Side-chain changes in an antibody Fv modelled against a Vibrionales integrase catalytic domain-containing protein

A valine in a target loop is the most distinctive residue of this site, met by all three heavy-chain CDRs through its side chain or its backbone. The target is an integrase catalytic domain-containing protein from Vibrionales, possibly one domain of it, and the binder is an antibody Fv.

Target sequence: MLRTIGVIFVSVMLNGCQTSPVESNWLADYRATVISSQLPQELGSVTLVDAKSKANIVTLIFVKKKTLDMDSLIEQVAVSFCDNTEIRLLLESGISYRIITLGKNKIVENLNVISLTQCPH

Starting design: VH: QVQLQESGPGLVKPSQTLSLTCSFSGFSFNDRYQVAGWIRQPSGKGLEWLAHIFVSGSTNYNPSLKSRLTISKDTSKNQVSLKITSVTAADTAVYFCARSYADDSKDASWGQGTLVTVSS VL: DIQMTQSTSSLSASVGDRVTITCRASQSVSGKLNWYQQKPGKAVKLLIYWASQLASGVPSRFSGSGSGTDYTLTISSLQQEDFATYFCQQDYYKPWTFGQGTKLEIK

Structure prediction before any mutation:
Amino acid sequence: MLRTIGVIFVSVMLNGCQTSPVESNWLADYRATVISSQLPQELGSVTLVDAKSKANIVTLIFVKKKTLDMDSLIEQVAVSFCDNTEIRLLLESGISYRIITLGKNKIVENLNVISLTQCPH
Amino acid sequence: QVQLQESGPGLVKPSQTLSLTCSFSGFSFNDRYQVAGWIRQPSGKGLEWLAHIFVSGSTNYNPSLKSRLTISKDTSKNQVSLKITSVTAADTAVYFCARSYADDSKDASWGQGTLVTVSS
Amino acid sequence: DIQMTQSTSSLSASVGDRVTITCRASQSVSGKLNWYQQKPGKAVKLLIYWASQLASGVPSRFSGSGSGTDYTLTISSLQQEDFATYFCQQDYYKPWTFGQGTKLEIK
């Protein structure tokens, strides 16, 4: 389940992807725009409901359907991002992801970040 | 005007529990993206983040202090509170509360701080 | 934990000067770097968030720059009200950590 969710996150992040090693701010805007055009996205126990950018940061907003340990889940997703060649190039270009998790009542329950520094190497 | 006001005991004896309260005015702690927290500063030293709480009630603690900390909220009083158990002289500091937003940091606000001294 | 270092603890300057304050992180914080202004007995004020974004109500003479591990706060023309202590803080990875501060004093 955790590995499957990680694969789903990677697929969503790659939609419409063109890797560019320059201008991470423009690339973050492009990534957020592509992702946002496909929302909402059901991803098992979470739904991705918003994507936006500022500077080199892509903010993703999820709604939980049930109680989940989001810190553990996001650690698994980060490993998947680091192992995916195309996503790793985006991280190396300076993009980071700010992950906001809302509960069923749509109030923030958790905040995580994924960037290159969480990659083993 | 957004204001945060810390309230605390001023003086606490070693081994006792330190209790702090942050009262909000000019806003209500009810926005789905709001987070409130506590930061402390020993005299002449740097700032140390202690804990934060979301409007949902979800919490995070500084791991180095987690066993001694409890953050809570009281929505009806528009307050956030912190308890620190088993205090020592190392807990002497100015204690600040702060409020920010998970989705955007541009509107972070702090209180003016309250000094707590731990002394025999 | 990510350590934040402000190598200068105290800096003297005059009204009208251009002032630069630096901050270094022990590892990259990917632009998740904030700057705060602290005056005794006053609420701490957010100046800059995410390295370069101006907080609400902050004068345009304040600016921030940097990436990776190295960040700067610049005051382009120092005003009397700007004499204070300035802290950097990372909000990239918990626990959130702060620099030791740089006190800006009247020359």
């Amino acid at each position: 389940m955790l590995r499957t969710i990680g694969v789903i996150f990677v697929s969503v992040m790659l939609n419409g992807c063109q890797t560019s090693p320059v201008e991470s701010n423009w690339l973050a805007d492009y990534r957020a725009t592509v992702i946002s055009s496909q929302l909402p996205q059901e991803l098992g126990s979470v739904t991705l409901v918003d994507a936006k950018s500022k500077a080199n940061i892509v903010t993703l907003i999820f709604v939980k359907k049930k109680t989940l340990d989001m810190d553990s889940l996001i650690e698994q997703v980060a490993v998947s991002f680091c192992d995916n060649t195309e996503i790793r190039l985006l991280l190396e270009s300076g993009i980071s992801y700010r992950i906001i998790t809302l509960g069923k009542n749509k109030i923030v329950e958790n905040l995580n970040v994924i960037s290159l520094t969480q990659c083993p190497h | 005007q957004v204001q945060l006001q810390e309230s605390g005991p001023g003086l606490v004896k070693p081994s006792q529990t330190l209790s702090l309260t942050c009262s909000f005015s000019g806003f209500s702690f009810n926005d789905r993206y709001q987070v409130a927290g506590w930061i402390r500063q020993p005299s002449g030293k740097g700032l140390e983040w202690l804990a934060h709480i979301f409007v949902s009630g979800s919490t995070n603690y500084n791991p180095s202090l987690k066993s001694r900390l409890t953050i809570s909220k009281d929505t009806s009083k528009n307050q956030v509170s912190l308890k620190i158990t088993s205090v020592t002289a190392a807990d002497t500091a100015v204690y600040f509360c702060a409020r920010s937003y998970a989705d955007d940091s541009k509107d972070a606000s702090w209180g003016q701080g309250t000094l707590v001294t731990v002394s025999s | 934990d990510i350590q934040m270092t402000q190598s200068t603890s105290s800096l003297s300057a005059s009204v009208g000067d251009r002032v630069t304050i630096t901050c270094r992180a022990s590892q990259s914080v990917s632009g998740k770097l904030n700057w705060y202004q602290q005056k005794p007995g006053k609420a701490v004020k957010l100046l800059i968030y995410w390295a370069s974004q101006l907080a609400s109500g902050v004068p345009s003479r304040f600016s921030g720059s940097g990436s990776g591990t190295d960040y700067t706060l610049t005051i382009s023309s120092l005003q009397q009200e700007d004499f204070a202590t300035y802290f950097c803080q990372q909000d990239y990875y918990k626990p959130w950590t702060f620099g030791q501060g740089t006190k800006l004093e009247i020359k």

Numbering is sequential along each chain and follows no antibody scheme. In the starting design, the heavy chain gathers around that valine, target Val108, while the light chain covers target Lys54, Ile57, Arg98 and residues near the C terminus. All structures and binding outcomes here are computational estimates, and none has been measured. Each mutant is made from, and compared with, the working design, meaning the best-ranked sequence so far.

(1) With leucine in place of Arg32, tyrosine in place of Phe54 and lysine in place of Ala102, all in the heavy chain, predicted affinity falls sharply. Heavy-chain Arg32 lies against target Lys106 and Ile107, and heavy-chain Phe54 against target Val108 and Glu109. Heavy-chain Ala102 touches the same valine and makes a backbone hydrogen bond to target Arg98. A lysine there might be crowded or repelled by that arginine, but the mutant cannot be placed reliably on the target, and no single change can be blamed.

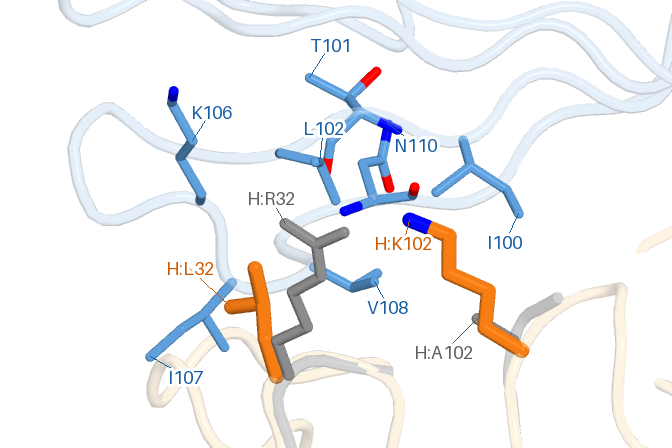
Lysine in place of heavy-chain Ala102 and leucine in place of heavy-chain Arg32 are laid onto the earlier pose, with old side chains gray, new ones orange and target residues, including Ile100, Lys106, Ile107 and Val108, blue. Dashes in these pictures mark polar contacts in a single prediction; the text follows the consensus of the predictions, so the two can differ.

(2) Tryptophan in place of heavy-chain Arg32, with glutamine in place of light-chain Tyr49, ranks far lower. The flexible arginine rests along the target loop, and the framework tyrosine hydrogen-bonds to target Lys54. A rigid indole may fit the loop poorly, and glutamine may fall short of the lysine. No dependable complex emerges to distinguish these possibilities.

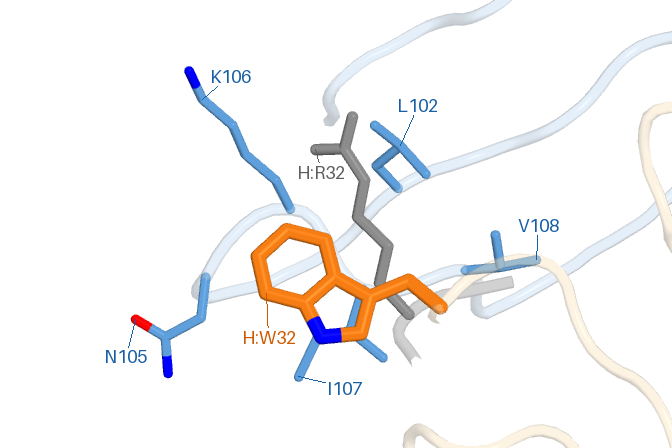
Tryptophan in place of heavy-chain Arg32 is shown with target Leu102 and Asn105 to Val108.

(3) Leucine in place of heavy-chain Phe54 is predicted to weaken binding greatly. The CDR-H2 ring covers target Val108 and Glu109, whereas the mutant's binding mode is uncertain. Since this change comes alone and keeps the position hydrophobic, the broad, flat shape of the ring probably matters.

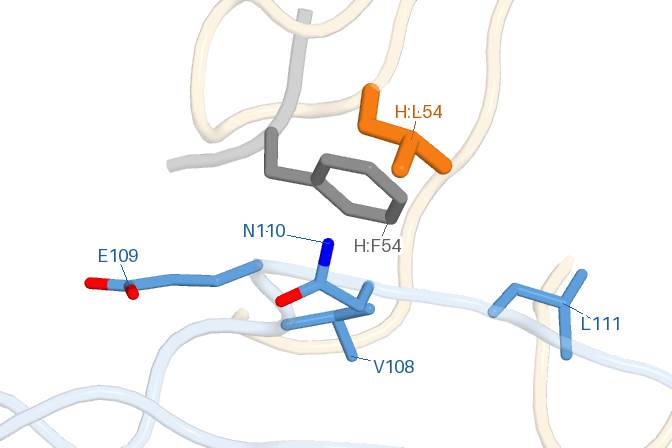
Leucine in place of heavy-chain Phe54 appears beside target Val108 to Leu111.

(4) A mutant with phenylalanine in place of heavy-chain Asp103 underperforms badly in silico. This CDR-H3 aspartate only grazes target Lys52 and Ile100, and the mutant yields no trustworthy complex, so contacts do not explain so large a loss. The ring may be too big, or a negative charge near the lysine may be useful.

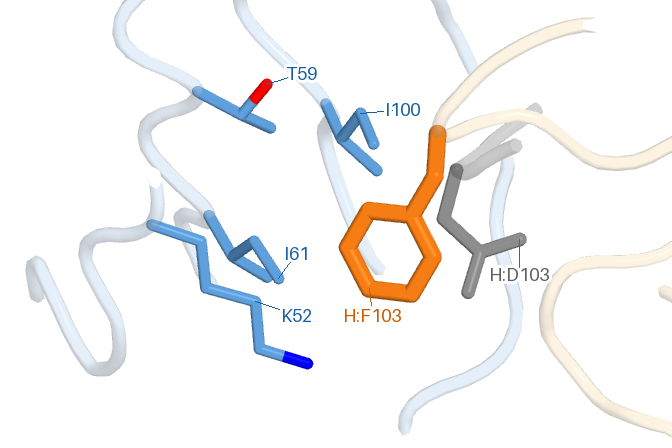
Phenylalanine in place of heavy-chain Asp103 is drawn with target Lys52, Thr59, Ile61 and Ile100.

(5) Isoleucine in place of heavy-chain Asp103, glutamine in place of heavy-chain Asp104 and aspartate in place of light-chain Trp50 together rank far lower. The original aspartates lightly touch target Lys52 and Lys54, respectively, and the tryptophan spreads across target Lys54, Ile57 and Arg98. Aromatic faces suit the long stems and cationic tips of such basic residues. Lost packing or lost CDR-H3 charge could be responsible, although the new contacts cannot be assigned.

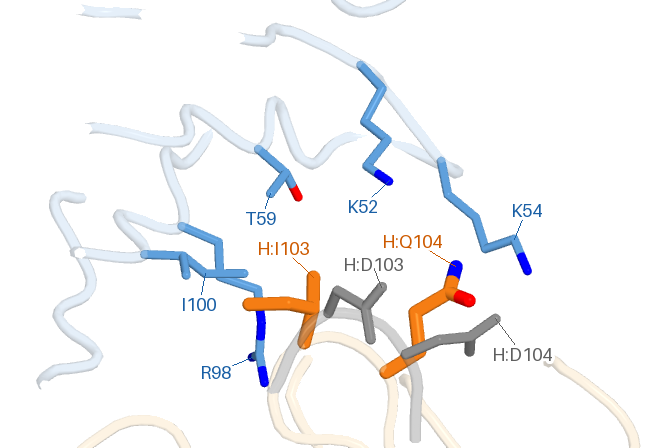
Isoleucine and glutamine in place of heavy-chain Asp103 and Asp104 are overlaid on the earlier pose near target Lys52, Lys54, Arg98 and Ile100.

(6) With alanine in place of heavy-chain Thr59 and asparagine in place of light-chain Tyr93, predicted affinity rises. The threonine has no persistent target contact, the tyrosine merely brushes target Gln118, and neither replacement engages the target steadily. The contacts leave the gain unexplained. Both changes enter the working design.

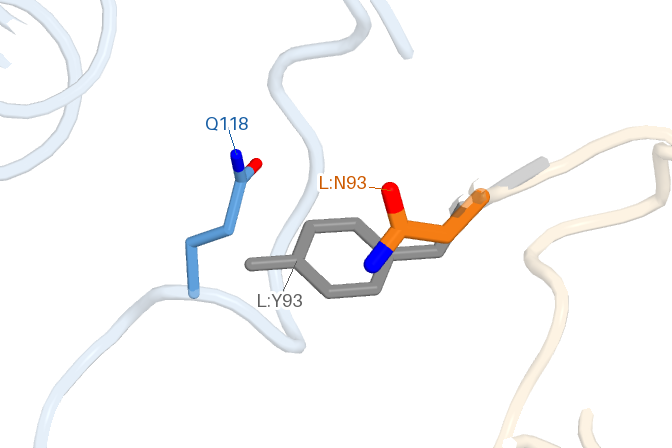
Asparagine in place of light-chain Tyr93 is shown with target Gln118.

(7) Proline in place of heavy-chain Ser56, with phenylalanine in place of light-chain Tyr49, is predicted to weaken binding severely. The serine sits against target Ile107 and hydrogen-bonds to the backbone of target Val108, while the tyrosine both touches and hydrogen-bonds to target Lys54. Each change removes a hydroxyl, and proline also constrains the CDR-H2 backbone. Any of these effects could contribute, as the mutant's position on the target is unresolved.

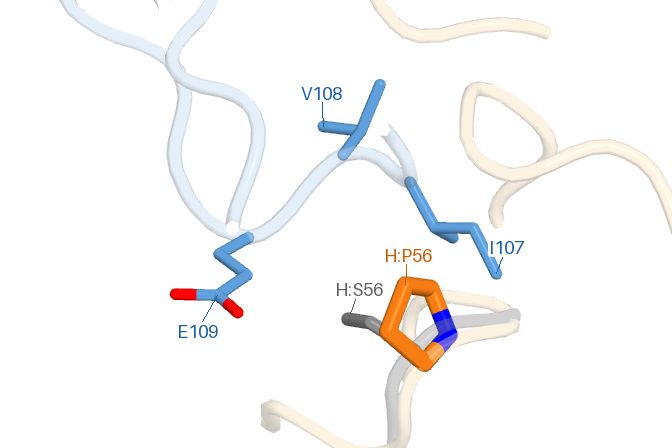
Proline in place of heavy-chain Ser56 is set onto the earlier pose beside target Ile107, Val108 and Glu109.

(8) Methionine in place of light-chain Gln53 ranks lower. Both side chains lie against target Lys54 and Ala55, so no lost contact accounts for the result. A polar amide may suit the surroundings of the lysine better than a thioether does.

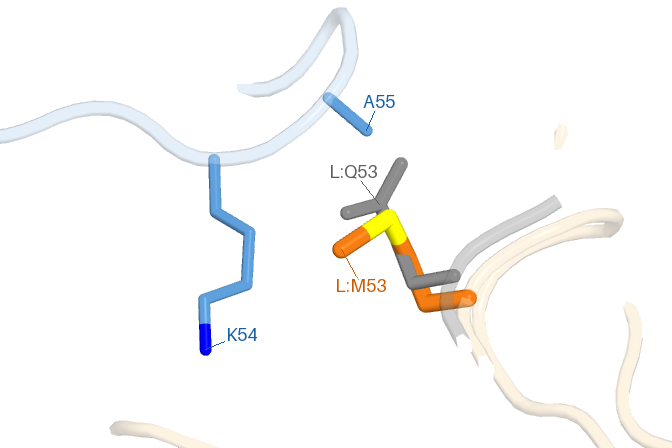
Methionine in place of light-chain Gln53 appears with target Lys54 and Ala55.

(9) With tyrosine in place of heavy-chain Ser58 and aspartates in place of light-chain Lys32 and Tyr49, predicted affinity falls steeply. The original residues contact target Glu109, Ile57 and Lys54, respectively, and no convincing arrangement is found for the mutant. Acids might seem suited to the area around target Lys54 and Arg98, but short aspartates probably cannot reproduce the original packing. The added bulk in CDR-H2 may also count.

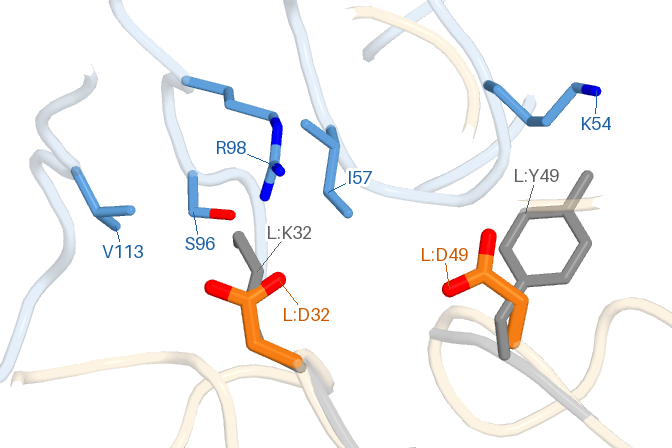
Aspartates in place of light-chain Lys32 and Tyr49 are laid onto the earlier pose near target Lys54, Ile57 and Arg98.

(10) A mutant with leucine in place of heavy-chain Ser28, lysine in place of heavy-chain Ser58 and methionine in place of light-chain Lys94 outperforms the working design in silico. Heavy-chain position 28 has no steady contact before or after, and light-chain position 94 loses a marginal one with target Leu111. The new lysine, like the serine, rests against target Glu109. Charge complementarity is a plausible cause, though no salt bridge is modelled and the change is not isolated. All three changes are carried forward.

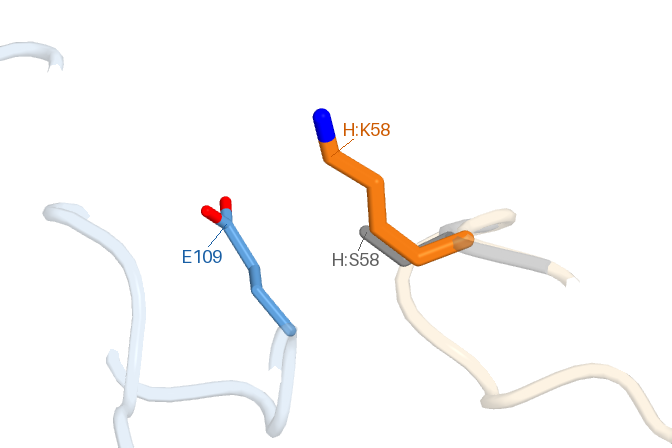
Lysine in place of heavy-chain Ser58 is drawn beside target Glu109.

(11) Phenylalanine in place of heavy-chain Arg32 ranks far lower. The arginine lies along target Lys106 and Ile107 and pairs its backbone with that of target Val108. The mutant gives no reliable structure of the complex, but a stiff ring may disturb that pairing, which would also fit the tryptophan in mutant 2.

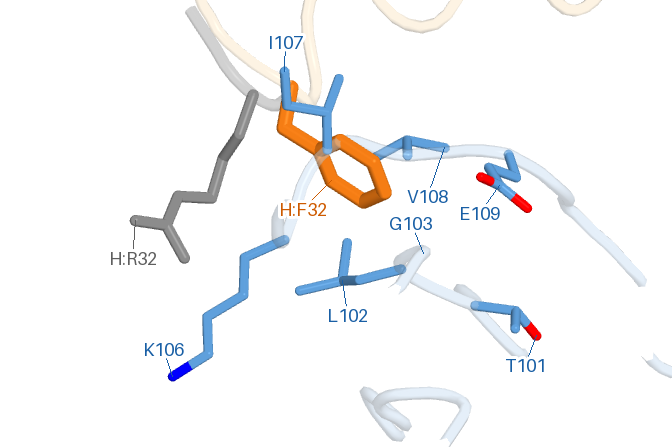
Phenylalanine in place of heavy-chain Arg32 is overlaid on the earlier pose with target Leu102 and Lys106 to Glu109.

(12) Histidine in place of light-chain Lys32 is predicted to strengthen binding greatly. The lysine touches target Ile57 but holds a positive charge close to target Arg98. Histidine keeps the isoleucine contact, adds packing against target Ser96 and Val113, and hydrogen-bonds to that serine. The compact, mostly neutral ring probably relieves repulsion while fitting the strand surface more closely. Elsewhere, heavy-chain Arg32 gains a hydrogen bond to the backbone of target Lys106, and light-chain Gln53 regains contact with target Ala55. The histidine joins the working design.

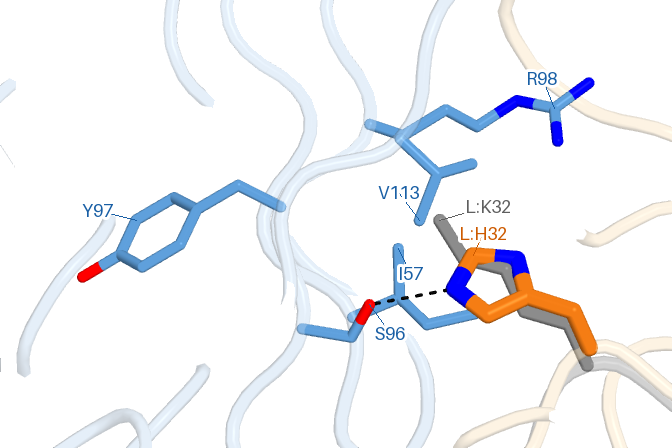
Histidine in place of light-chain Lys32 is shown among target Ile57, Ser96, Arg98 and Val113.

(13) Serine in place of heavy-chain Arg32 leaves predicted affinity about level. It gives up the packing against target Lys106 and Ile107 but keeps the hydrogen bonds to the backbones of target Lys106 and Val108. Heavy-chain Tyr33 meanwhile picks up target Ile100 and Leu102, perhaps compensating. The positive charge appears dispensable here, though the working design retains arginine.

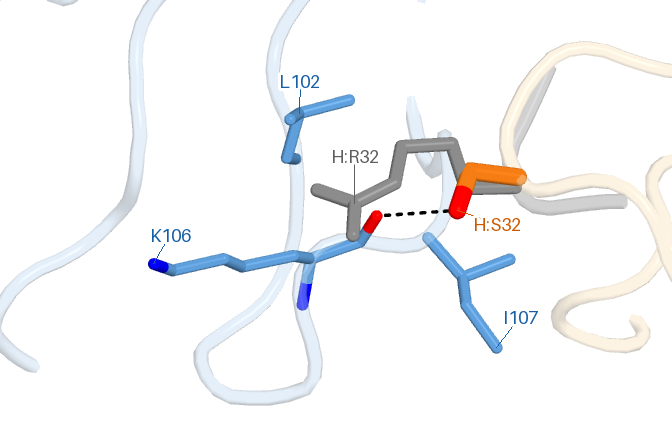
Serine in place of heavy-chain Arg32 appears with target Leu102, Lys106 and Ile107.

(14) Isoleucine in place of heavy-chain Arg32 ranks about the same and is not adopted. It preserves the packing and the backbone pairing with target Val108, but loses the hydrogen bond to target Lys106. That pairing is the feature shared with serine and arginine, so it may matter most. Both tolerated changes are made alongside light-chain His32, however, whereas leucine and the aromatics were not.

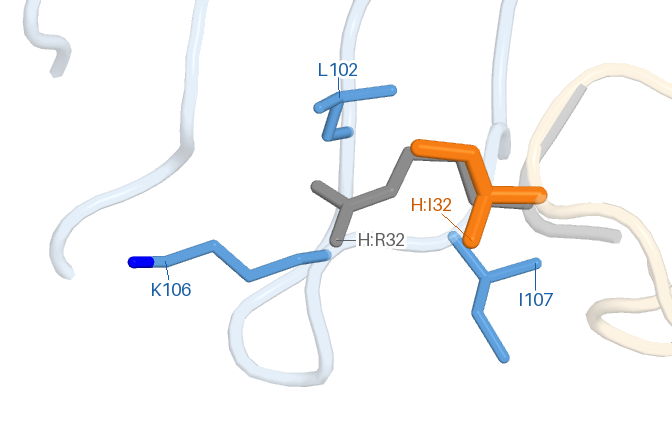
Isoleucine in place of heavy-chain Arg32 is drawn with target Leu102, Lys106 and Ile107.

(15) With glutamine in place of heavy-chain Arg32, valine in place of heavy-chain Ala102 and leucine in place of light-chain Tyr92, predicted affinity is essentially unchanged. Glutamine maintains the hydrogen bonds to the target loop. Valine keeps the backbone bond to target Arg98 and extends its packing to target Ile100 and Leu111, while heavy-chain Tyr33 trades target Val108 for Ile100 and Leu102. Leucine still touches target Val113 but loses the tyrosine's hydrogen bonds to target Ser115, Thr117 and Gln118, and light-chain Ser30 loses its bond to the same serine. Hydrophobic gains may offset polar losses. None of these changes is kept.

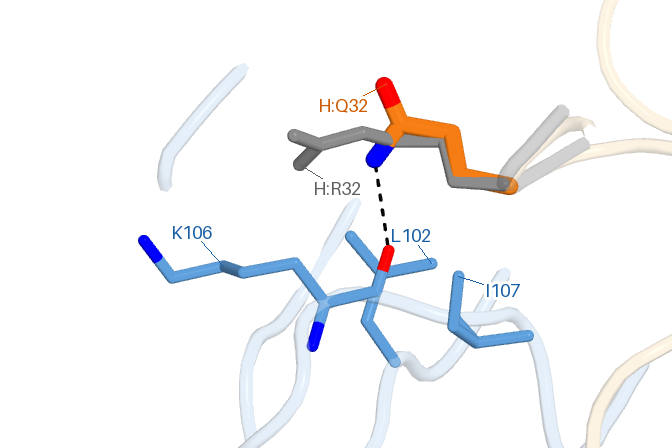
Glutamine in place of heavy-chain Arg32 is shown beside target Leu102, Lys106 and Ile107.

(16) Valine in place of light-chain His32, with leucine in place of light-chain Tyr92, underperforms in silico. Valine contacts only target Ile57 and leucine only target Val113, and the hydrogen bonds from both positions disappear. Light-chain Ser30 also loses its bonds to target Asn56 and Ser115, although heavy-chain Tyr33 and Ala102 gain contact with target Ile100. The same leucine is tolerated in mutant 15, which points to the loss of histidine, but the other changes there may have masked a cost.

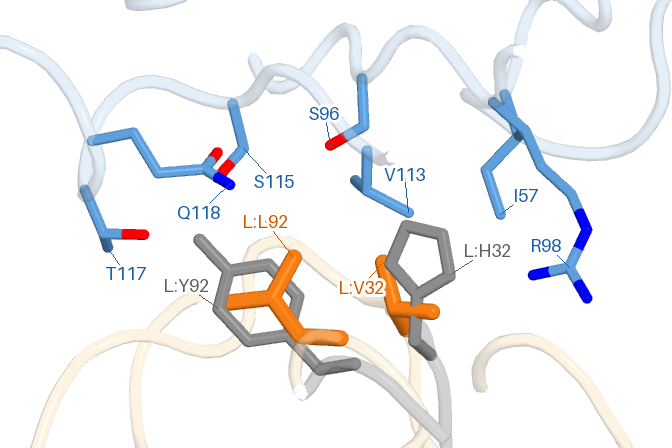
Leucine in place of light-chain Tyr92 and valine in place of light-chain His32 appear with target Ile57, Ser96, Val113, Ser115, Thr117 and Gln118.

The best design overall is mutant 12, which ranks far higher than the start and has a confidently predicted interface. It differs from the start by heavy-chain Leu28, Lys58 and Ala59 and light-chain His32, Asn93 and Met94.

Final design: VH: QVQLQESGPGLVKPSQTLSLTCSFSGFLFNDRYQVAGWIRQPSGKGLEWLAHIFVSGKANYNPSLKSRLTISKDTSKNQVSLKITSVTAADTAVYFCARSYADDSKDASWGQGTLVTVSS VL: DIQMTQSTSSLSASVGDRVTITCRASQSVSGHLNWYQQKPGKAVKLLIYWASQLASGVPSRFSGSGSGTDYTLTISSLQQEDFATYFCQQDYNMPWTFGQGTKLEIK

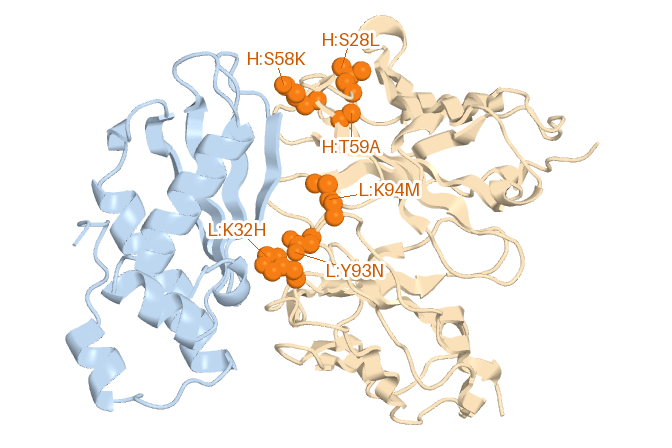
The whole final complex is shown with the target pale blue, the binder pale orange and side chains that differ from the start as orange spheres.

Around target Val108, the predictions favor hydrogen bonds to the target backbone from heavy-chain position 32 and Ser56, with aromatic cover from heavy-chain Phe54. Heavy-chain position 32 accepts arginine, serine, isoleucine or, in combination, glutamine. Lysine at heavy-chain position 58 plausibly complements target Glu109, and alanine or valine fits heavy-chain position 102.

Across the basic strands, the clearest predicted preference is for histidine at light-chain position 32, where it can hydrogen-bond to target Ser96 with little charge near target Arg98. The final model also has salt bridges from heavy-chain Asp103 and Asp104 to target Lys52 and Lys54, respectively, aromatic contacts from light-chain Tyr49, Trp50 and Tyr92, and a polar light-chain Gln53. Those aromatics are only ever changed in combination, so their individual worth is less certain. The predictions disfavor aromatic rings at heavy-chain positions 32 and 103, leucine at heavy-chain position 54, methionine at light-chain position 53 and a positive charge beside target Arg98.